The target is a transcriptional repressor from Actinomycetota: MSLDLLEDRLREHGYRVTTQRRAVFDAVAGLGHGTHEEILRHAQTVDASLNLSTVYRNLEVLEEIGLVRHAHLGHGSPTYHLADHHRHLHLVCSKCKEVLEVSVDTANPLVDELKTSHGFAVDIDHFAIQGLCSKCQS

Starting antibody Fv (chains numbered sequentially; H: heavy, L: light, target residues unprefixed): VH: EVQLVESGGGLVQPGGSLKLSCAASGFTFSDHNINWVRQAPGKGLEWVARIKDKDDGSDTYYADSVKDRFTISRDDSKNTAYLQMNNLKTEDTAVYYCARLGDSGGSGFAYWGQGTLVTVSS VL: QTVVTQEPSLTVSPGGTVTLTCGSSTGAVTGANNPNWVQQKPGQAPRGLIGSISYRFSGTPARFSGSLLGGKAALTLSGVQPEDEAEYYCLLNVGALKVFGGGTKLTVL

Predicted starting complex, target first:
């Protein structure tokens, strides 16, 4: 049996372990990153009675205890991912909306130039690049 | 608009009691943890107590400095949290703030009241 | 007993950059500590700035950024303005309890 980080972290912080919290956490893990609605749809495969307000509330708990974090990927709603997920630069296809994750180090020359030339500090957690993926270019 | 309004502060002698209220509006009160934070004159912030939301059984947690003397409670039908302070000491003199965590877009004390002053003095 | 440590005071020129840090006596600061930052100006109630390491609350200027840096939580102000002169508190979760740092008095001169 593997160490259950979710149960240990919830109990350490005085939160109850519930099947709905498990379903929300597993949805984030399975999606890699997801909006509230994507997380809901994924978690409803386990518990069809889940609603969006339950997803919202459980994401607040998971973020408070350090298991998930949010990011903005340029489509207006935040997305959630596991907190131990390596930080990534997100490339969003404007046509098919597929998200590609690349190392945040890929952005270093741009981030450094904006800082040195314009005094601008890029918020890498809320930074995404819009474009076309290889599939949508043909 | 999220609002938190503290009341019930005042002057009390050592050994006395006082009950503070935190009236909340602009959100679903029963879905949120509520915290009390205090600040003694000229000093920093000190977390005092927390009461968990309804789904976590409204469980309570206290700083060691106030444990067994203070009791946090909530009445979800009145959108109000309370801090009952017993056996007050001069070191309990402070402005008492009610605070709530932010929404799921960011966990942290995003919302604060304006505070109520408690003075414990002979 | 966990102690949360911040620089007592820092000075920065207008337009400059400064980084405030927040360390824990029990080890490296991680997301499990849910570091968040609170600003307080003299005679005013505290104001939340940043939660969940790096999330700017509504109304927090973009010149404020939060991160983890070298085993500590960090608050970086880039392009500091005179109105940023204030006391800044870090708050860490330690299990079910919460612990404030001692605060950093930021002077802008």
């Amino acid at each position: 049996m593997s160490l259950d980080l979710l149960e240990d972290r919830l109990r350490e912080h005085g939160y109850r372990v519930t099947t709905q919290r498990r379903a929300v956490f597993d949805a984030v893990a399975g999606l890699g990153h997801g909006t509230h609605e994507e997380i809901l749809r994924h978690a409803q495969t386990v518990d069809a009675s889940l609603n969006l307000s339950t997803v919202y509330r459980n994401l607040e708990v998971l973020e408070e205890i350090g298991l998930v974090r949010h990011a903005h990927l340029g489509h207006g709603s935040p997305t959630y991912h596991l907190a131990d997920h390596h930080r990534h630069l997100h490339l969003v296809c404007s046509k098919c909306k597929e998200v590609l994750e690349v190392s945040v180090d890929t952005a270093n020359p741009l981030v450094d130039e904006l800082k040195t030339s314009h005094g601008f500090a890029v918020d890498i957690d809320h930074f995404a690049i819009q474009g076309l993926c290889s599939k949508c270019q043909s | 608009e999220v609002q938190l309004v503290e009341s019930g502060g005042g002057l009390v002698q050592p050994g006395g009691s006082l009950k503070l209220s935190c009236a909340a509006s602009g959100f679903t009160f029963s879905d949120h943890n509520i915290n009390w934070v205090r600040q003694a004159p000229g000093k920093g912030l000190e977390w005092v107590a927390r009461i968990k939301d309804k789904d976590d059984g409204s469980d309570t947690y206290y700083a060691d400095s106030v444990k067994d003397r203070f009791t946090i409670s909530r009445d979800d039908s009145k959108n109000t949290a309370y801090l009952q302070m017993n056996n007050l000491k001069t070191e309990d003199t402070a402005v008492y703030y009610c605070a709530r965590l932010g929404d799921s877009g960011g966990s942290g004390f995003a919302y604060w009241g304006q505070g109520t002053l408690v003075t414990v003095s002979s | 007993q966990t102690v949360v440590t911040q620089e007592p005071s820092l000075t920065v020129s207008p337009g400059g950059t400064v980084t405030l840090t927040c360390g824990s006596s029990t080890g490296a600061v991680t997301g499990a500590n849910n570091p968040n930052w609170v600003q307080q100006k003299p005679g005013q109630a505290p104001r939340g700035l940043i939660g969940s390491i790096s999330y700017r609350f509504s109304g927090t200027p973009a010149r404020f950024s939060g991160s983890l840096l070298g085993g500590k939580a960090a608050l970086t102000l880039s392009g500091v303005q005179p109105e940023d002169e204030a006391e800044y508190y870090c708050l860490l979760n330690v299990g079910a309890l919460k612990v404030f740092g001692g605060g950093t008095k930021l002077t802008v001169l």

All structures and outcomes here are computed predictions, not laboratory measurements.

Problem 1. Summarise the predicted binding consequence of L:Ala32→Tyr.

Solution. Reduced binding is predicted. The backbone of this CDR-L1 alanine hydrogen-bonds to His13, whereas the tyrosine variant cannot be placed reliably on the target. The ring may be too bulky here. The starting design remains the incumbent.

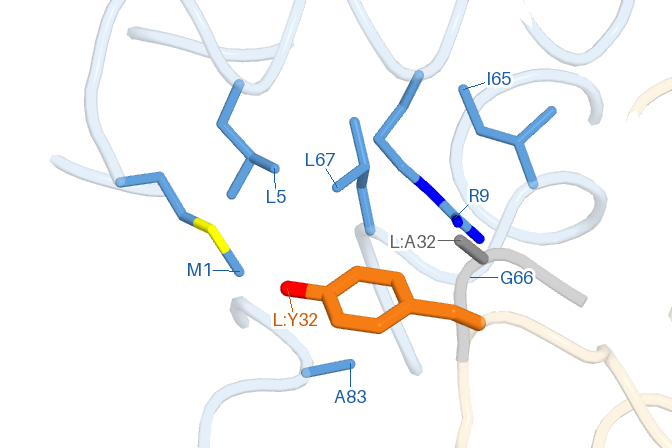
L:Ala32→Tyr near Arg9, Ile65 and Gly66, with the old side chain gray, the new one orange and target residues blue. Each close-up shows one of several predicted models, with close polar atoms joined by dashes; some don't hold up in repeat predictions, and the text doesn't count them.

Problem 2. Compare the variant carrying H:Asp56→Ser, H:Gly57→Asp and L:Lys98→Arg with the incumbent: which is predicted to bind more tightly?

Solution. The incumbent, which stays. Its H:Asp56, in CDR-H2, rests against Tyr15, hydrogen-bonds to the Arg16 backbone and forms a salt bridge with Arg21. H:Gly57 grazes Arg16, and L:Lys98 pairs with Glu64. The variant has no dependable pose. Serine cannot keep the Arg21 bridge, a plausible cost, but no mutation is isolated.

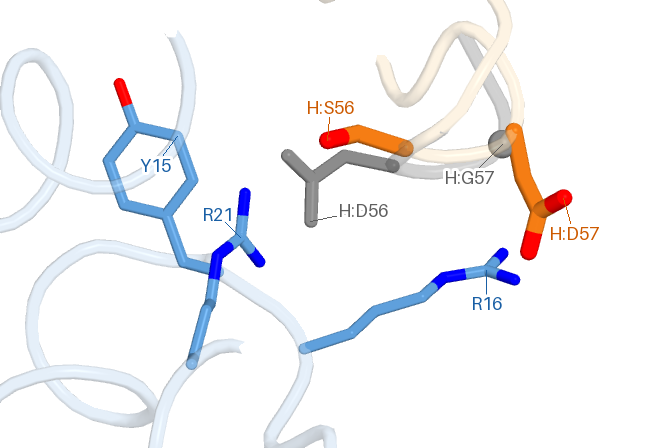
H:Asp56→Ser and H:Gly57→Asp, laid onto the earlier pose beside Tyr15, Arg16 and Arg21.

Problem 3. Does predicted binding survive L:Asn34→Tyr intact?

Solution. No, it weakens, and the mutation is dropped. This CDR-L1 asparagine lies against Glu64 on a target helix. With tyrosine the docking becomes uncertain, perhaps because the ring lacks room.

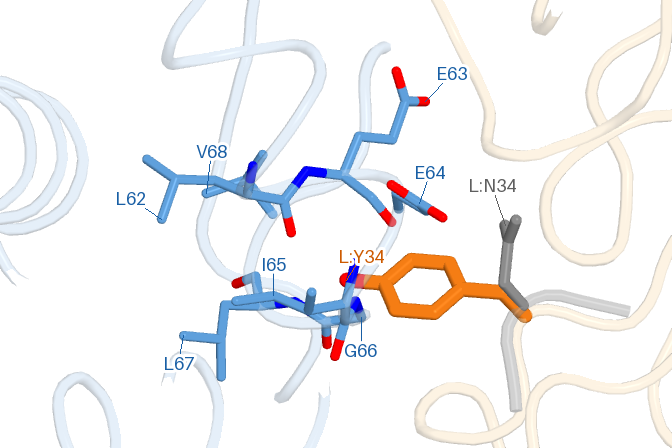
L:Asn34→Tyr, laid onto the earlier pose beside Glu63, Glu64 and Ile65.

Problem 4. Summarise the predicted effect of combining L:Ala32→Tyr and L:Asn34→Tyr.

Solution. Predicted binding is reduced, so the incumbent stays. The original residues touch His13 and Glu64, while the variant finds no convincing placement. Neither tyrosine rescues the other, consistent with limited space around CDR-L1.

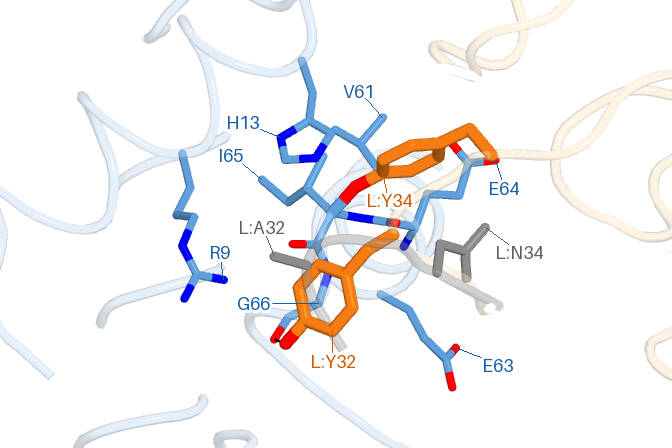
L:Ala32→Tyr and L:Asn34→Tyr near Arg9, His13 and Glu64.

Problem 5. Which is expected to bind more tightly, the incumbent or the variant with H:Gly57→Asp, L:Asn34→Tyr and L:Ala96→Pro?

Solution. The incumbent, so nothing changes. L:Ala96, in CDR-L3, touches His13 and shares a backbone hydrogen bond with Glu12, which proline might disturb. However, the variant's pose is unresolved, and L:Tyr34, already unfavorable alone, could account for the result.

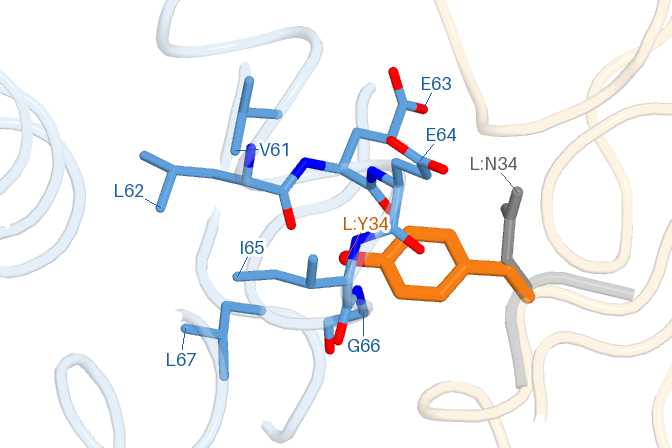
L:Asn34→Tyr in this variant, laid onto the earlier pose near Glu63 and Glu64.

Problem 6. Does modelled binding survive H:Asp103→Leu intact?

Solution. Yes, and it improves greatly in the prediction. The CDR-H3 aspartate holds a negative charge close to Glu60. Leucine is neutral and settles against Glu63, so relief of repulsion is the likely benefit. Elsewhere, H:Arg50 gains a hydrogen bond to Tyr15, and the H:Gly105 backbone loses its bond to His70. This variant becomes the incumbent.

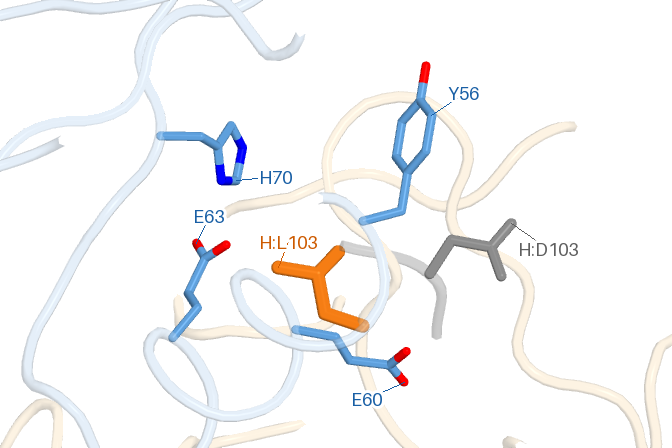
H:Asp103→Leu near Glu60, Glu63 and His70.

Problem 7. Summarise the predicted binding consequence of H:Gly57→Asp, H:Ser107→Pro and L:Gly31→Glu.

Solution. Enhanced binding is predicted, and all three carry forward. Where glycine only brushes Arg16, H:Asp57 forms a salt bridge, although H:Asp59 loses its own bridge to that arginine. L:Glu31 turns a glancing approach into packing against Gly66. Neither serine nor proline at H:107 holds a steady contact here, though proline may stiffen CDR-H3. The credit cannot be divided among the mutations.

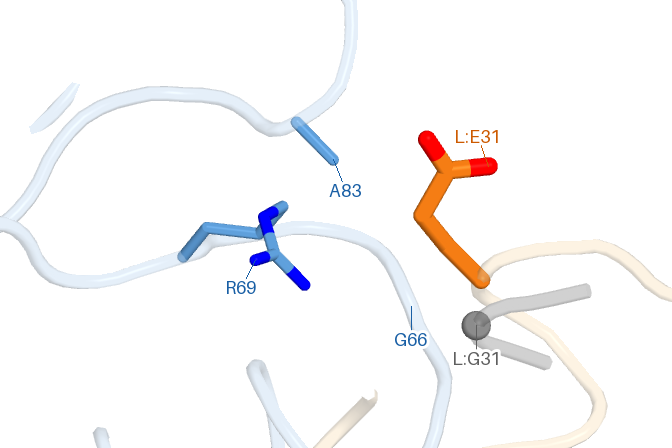
L:Gly31→Glu near Gly66, Arg69 and Ala83.

Problem 8. Compare the H:Ser104→Lys, L:Ser52→Tyr variant with the incumbent: which has the tighter predicted binding?

Solution. The incumbent, which is kept. In CDR-L2, L:Ser52 hydrogen-bonds to Glu63 and, through its backbone, to Arg69. Tyrosine instead lies against Glu63 and Glu64, and L:Ser54 also loses its bond to Arg69. H:Lys104 replaces packing against Glu60 with a backbone hydrogen bond, but makes no salt bridge. The disrupted CDR-L2 network may explain the decline.

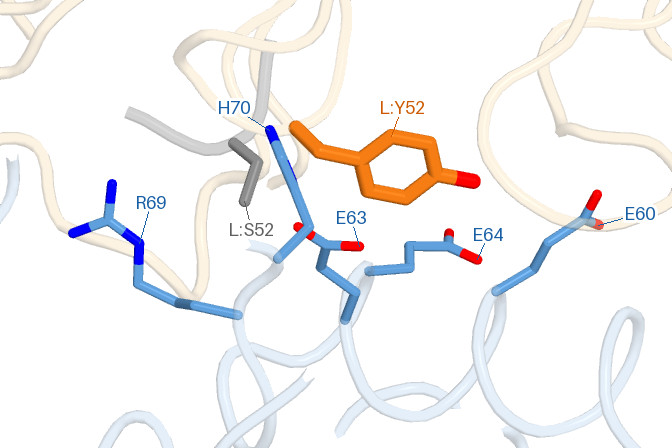
L:Ser52→Tyr near Glu63, Glu64 and Arg69.

Problem 9. Does predicted binding survive L:Ile53→Tyr and L:Ala96→Arg intact?

Solution. Yes, it is about the same, and the incumbent stays. L:Tyr53 leans on Arg69 as isoleucine does. L:Arg96 keeps the His13 contact, reaches Gly14 and hydrogen-bonds to the Arg11 backbone. Meanwhile L:Ser52 lets go of Glu63, so gains and losses may cancel.

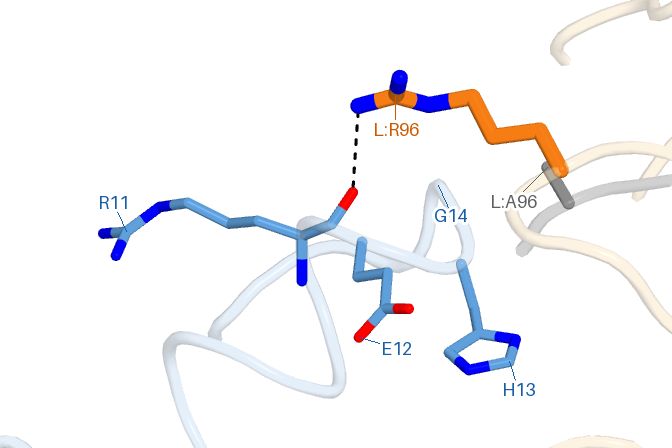
L:Ala96→Arg beside Arg11, Glu12, His13 and Gly14.

Problem 10. Summarise the predicted effect of H:Leu103→Asp.

Solution. Predicted binding is greatly reduced, so leucine stays. It only skims Glu60 and Glu63 in the incumbent, yet restoring aspartate leaves no trustworthy pose. This suggests that leucine's value lies less in packing than in keeping a carboxylate away from these glutamates.

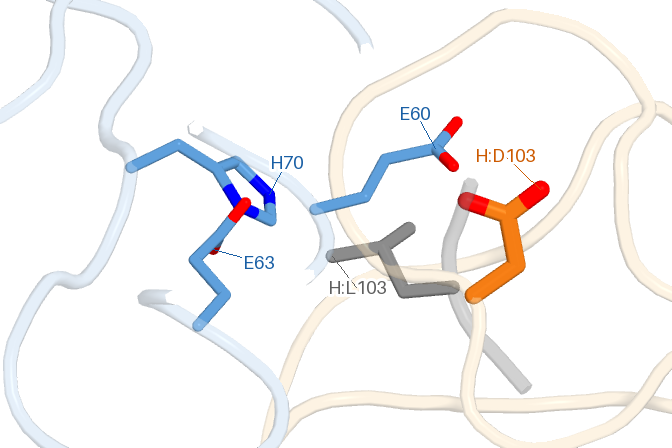
H:Leu103→Asp near Glu60, Glu63 and His70.

Problem 11. Which is predicted to bind more tightly, the incumbent or the variant with H:Asn33→Asp, H:Arg50→Gly and L:Asn93→Ser?

Solution. The incumbent, which keeps its place. Every mutation affects Glu64: H:Gly50 removes a salt bridge to it, L:Ser93 gives up a hydrogen bond to it, and H:Asp33, though still bonded to Tyr15, brings a like charge close. Together they probably leave this carboxylate poorly compensated.

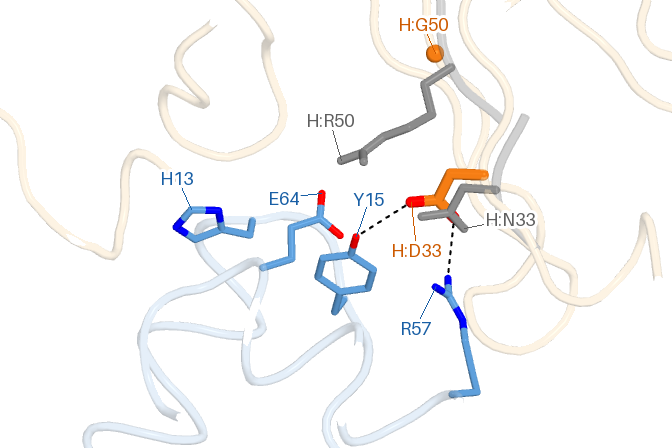
H:Asn33→Asp and H:Arg50→Gly near Tyr15 and Glu64.

Problem 12. Does computed binding survive H:Asp56→Trp, H:Leu103→Ser and L:Ala32→Tyr intact?

Solution. No, it is predicted to weaken sharply, and the variant is discarded. Without a reliable pose, the reasons are inferred. Tryptophan cannot reproduce the H:Asp56 salt bridge to Arg21, and replacing L:Ala32, now against Arg9, with tyrosine is unfavorable in an earlier variant. H:Ser103 adds no charge near Glu60, and its share is unknown.

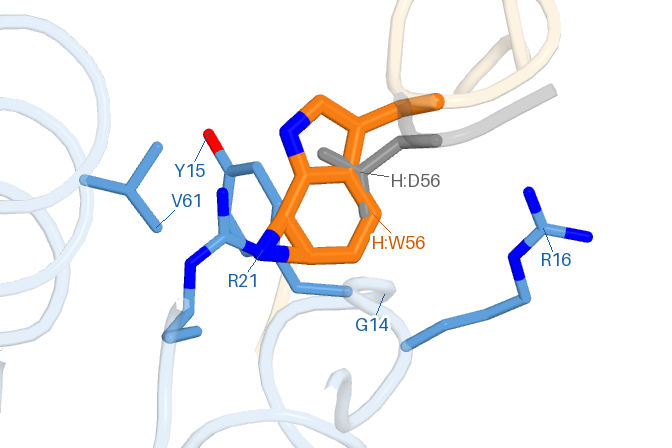
H:Asp56→Trp near Tyr15, Arg16 and Arg21.

Problem 13. Summarise the predicted binding consequence of H:Ser104→Tyr, L:Asn34→Met and L:Ser54→Leu.

Solution. Reduced binding is expected, and none is kept. H:Tyr104 leaves Glu60 to lie against His36 and Pro78, with a backbone hydrogen bond to His70. L:Met34 still touches Glu64, but L:Asn93 loses its bond there. L:Leu54 trades a hydrogen bond to Arg69 for contact with Asp125. The added packing apparently fails to repay the lost polar contacts.

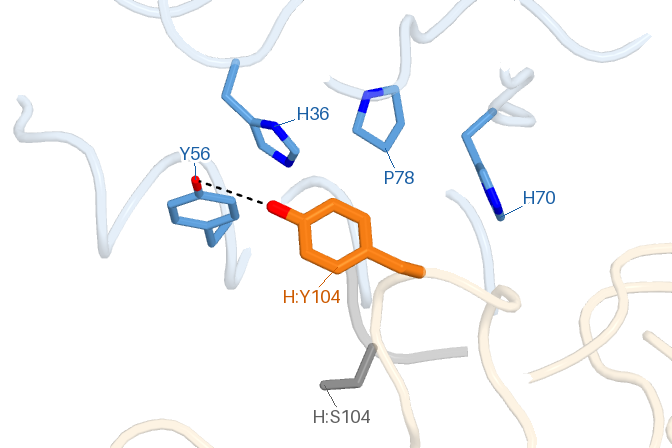
H:Ser104→Tyr near His36, His70 and Pro78, with the old binder laid onto the new pose.

Problem 14. Compare the H:Lys52→Leu, H:Leu101→Phe variant with the incumbent: which is modelled to bind more tightly?

Solution. The variant, which becomes the incumbent. H:Leu52 gives up lysine's hydrogen bonds to the His13 and Gly14 backbone but stays against Tyr15, whose ring suits a nonpolar neighbor. H:Phe101 reaches Glu64, where leucine has no steady contact. H:Arg50 gains bonds to Tyr15 and the His13 backbone, and H:His32 to Glu60, possibly offsetting losses that include the L:Asn93 bond to Glu64. Neither mutation is tested alone.

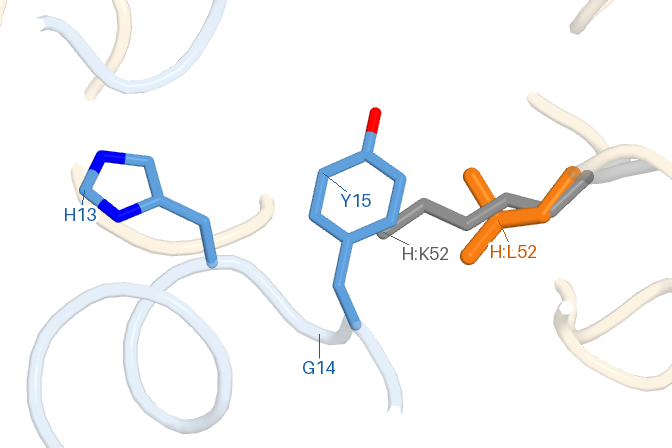
H:Lys52→Leu beside His13, Gly14 and Tyr15.

Problem 15. Does predicted binding survive L:Gly95→Glu intact?

Solution. Yes, essentially unchanged, so glycine stays. It hardly meets Glu12 and His13, whereas the glutamate presses against Glu12 and makes a backbone hydrogen bond to His13. Repulsion from Glu12 may cancel those gains.

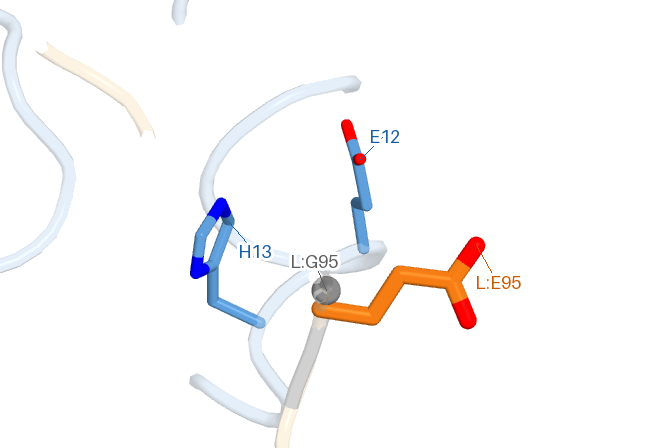
L:Gly95→Glu beside Glu12 and His13.

The best design overall carries H:Lys52→Leu, H:Gly57→Asp, H:Leu101→Phe, H:Asp103→Leu, H:Ser107→Pro and L:Gly31→Glu. Its interface is confidently modelled, and its predicted binding is far better than the starting design's.

Final sequence: VH: EVQLVESGGGLVQPGGSLKLSCAASGFTFSDHNINWVRQAPGKGLEWVARILDKDDDSDTYYADSVKDRFTISRDDSKNTAYLQMNNLKTEDTAVYYCARFGLSGGPGFAYWGQGTLVTVSS VL: QTVVTQEPSLTVSPGGTVTLTCGSSTGAVTEANNPNWVQQKPGQAPRGLIGSISYRFSGTPARFSGSLLGGKAALTLSGVQPEDEAEYYCLLNVGALKVFGGGTKLTVL

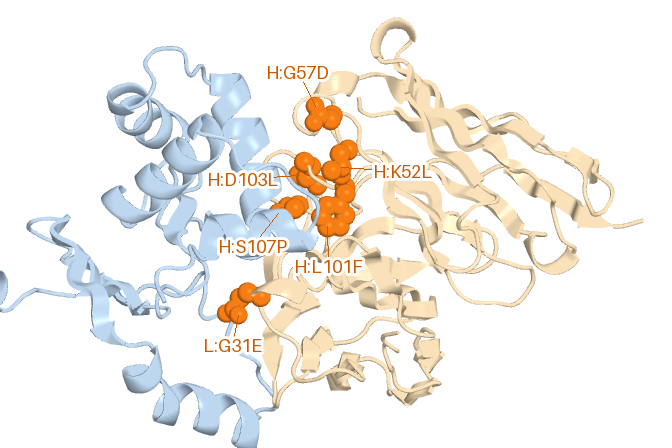
The final complex, with the target pale blue, the binder pale orange and side chains that differ from the start as orange spheres.

The predictions favor a binder that respects this target's charges. The clearest preference is at H:103, facing Glu60 and Glu63, where neutral leucine far outperforms aspartate. Around Glu64, they favor positive H:Arg50 and L:Lys98, neutral polar L:Asn34 and L:Asn93, and packing from H:Phe101. Aspartates at H:31, H:55, H:56 and H:57 answer the basic Arg57, Arg21 and Arg16.

Tyr15 takes hydrogen bonds from H:Asn33 and H:Arg50 and nonpolar contact from H:Leu52, while small serines at L:52 and L:54 keep the bonds to Glu63 and Arg69. The predictions argue against tyrosine at L:32 or L:34 and, less certainly because those mutations come in groups, against removing the salt bridges to Arg21 and Glu64 or trading CDR-L2 hydrogen bonds for bulk.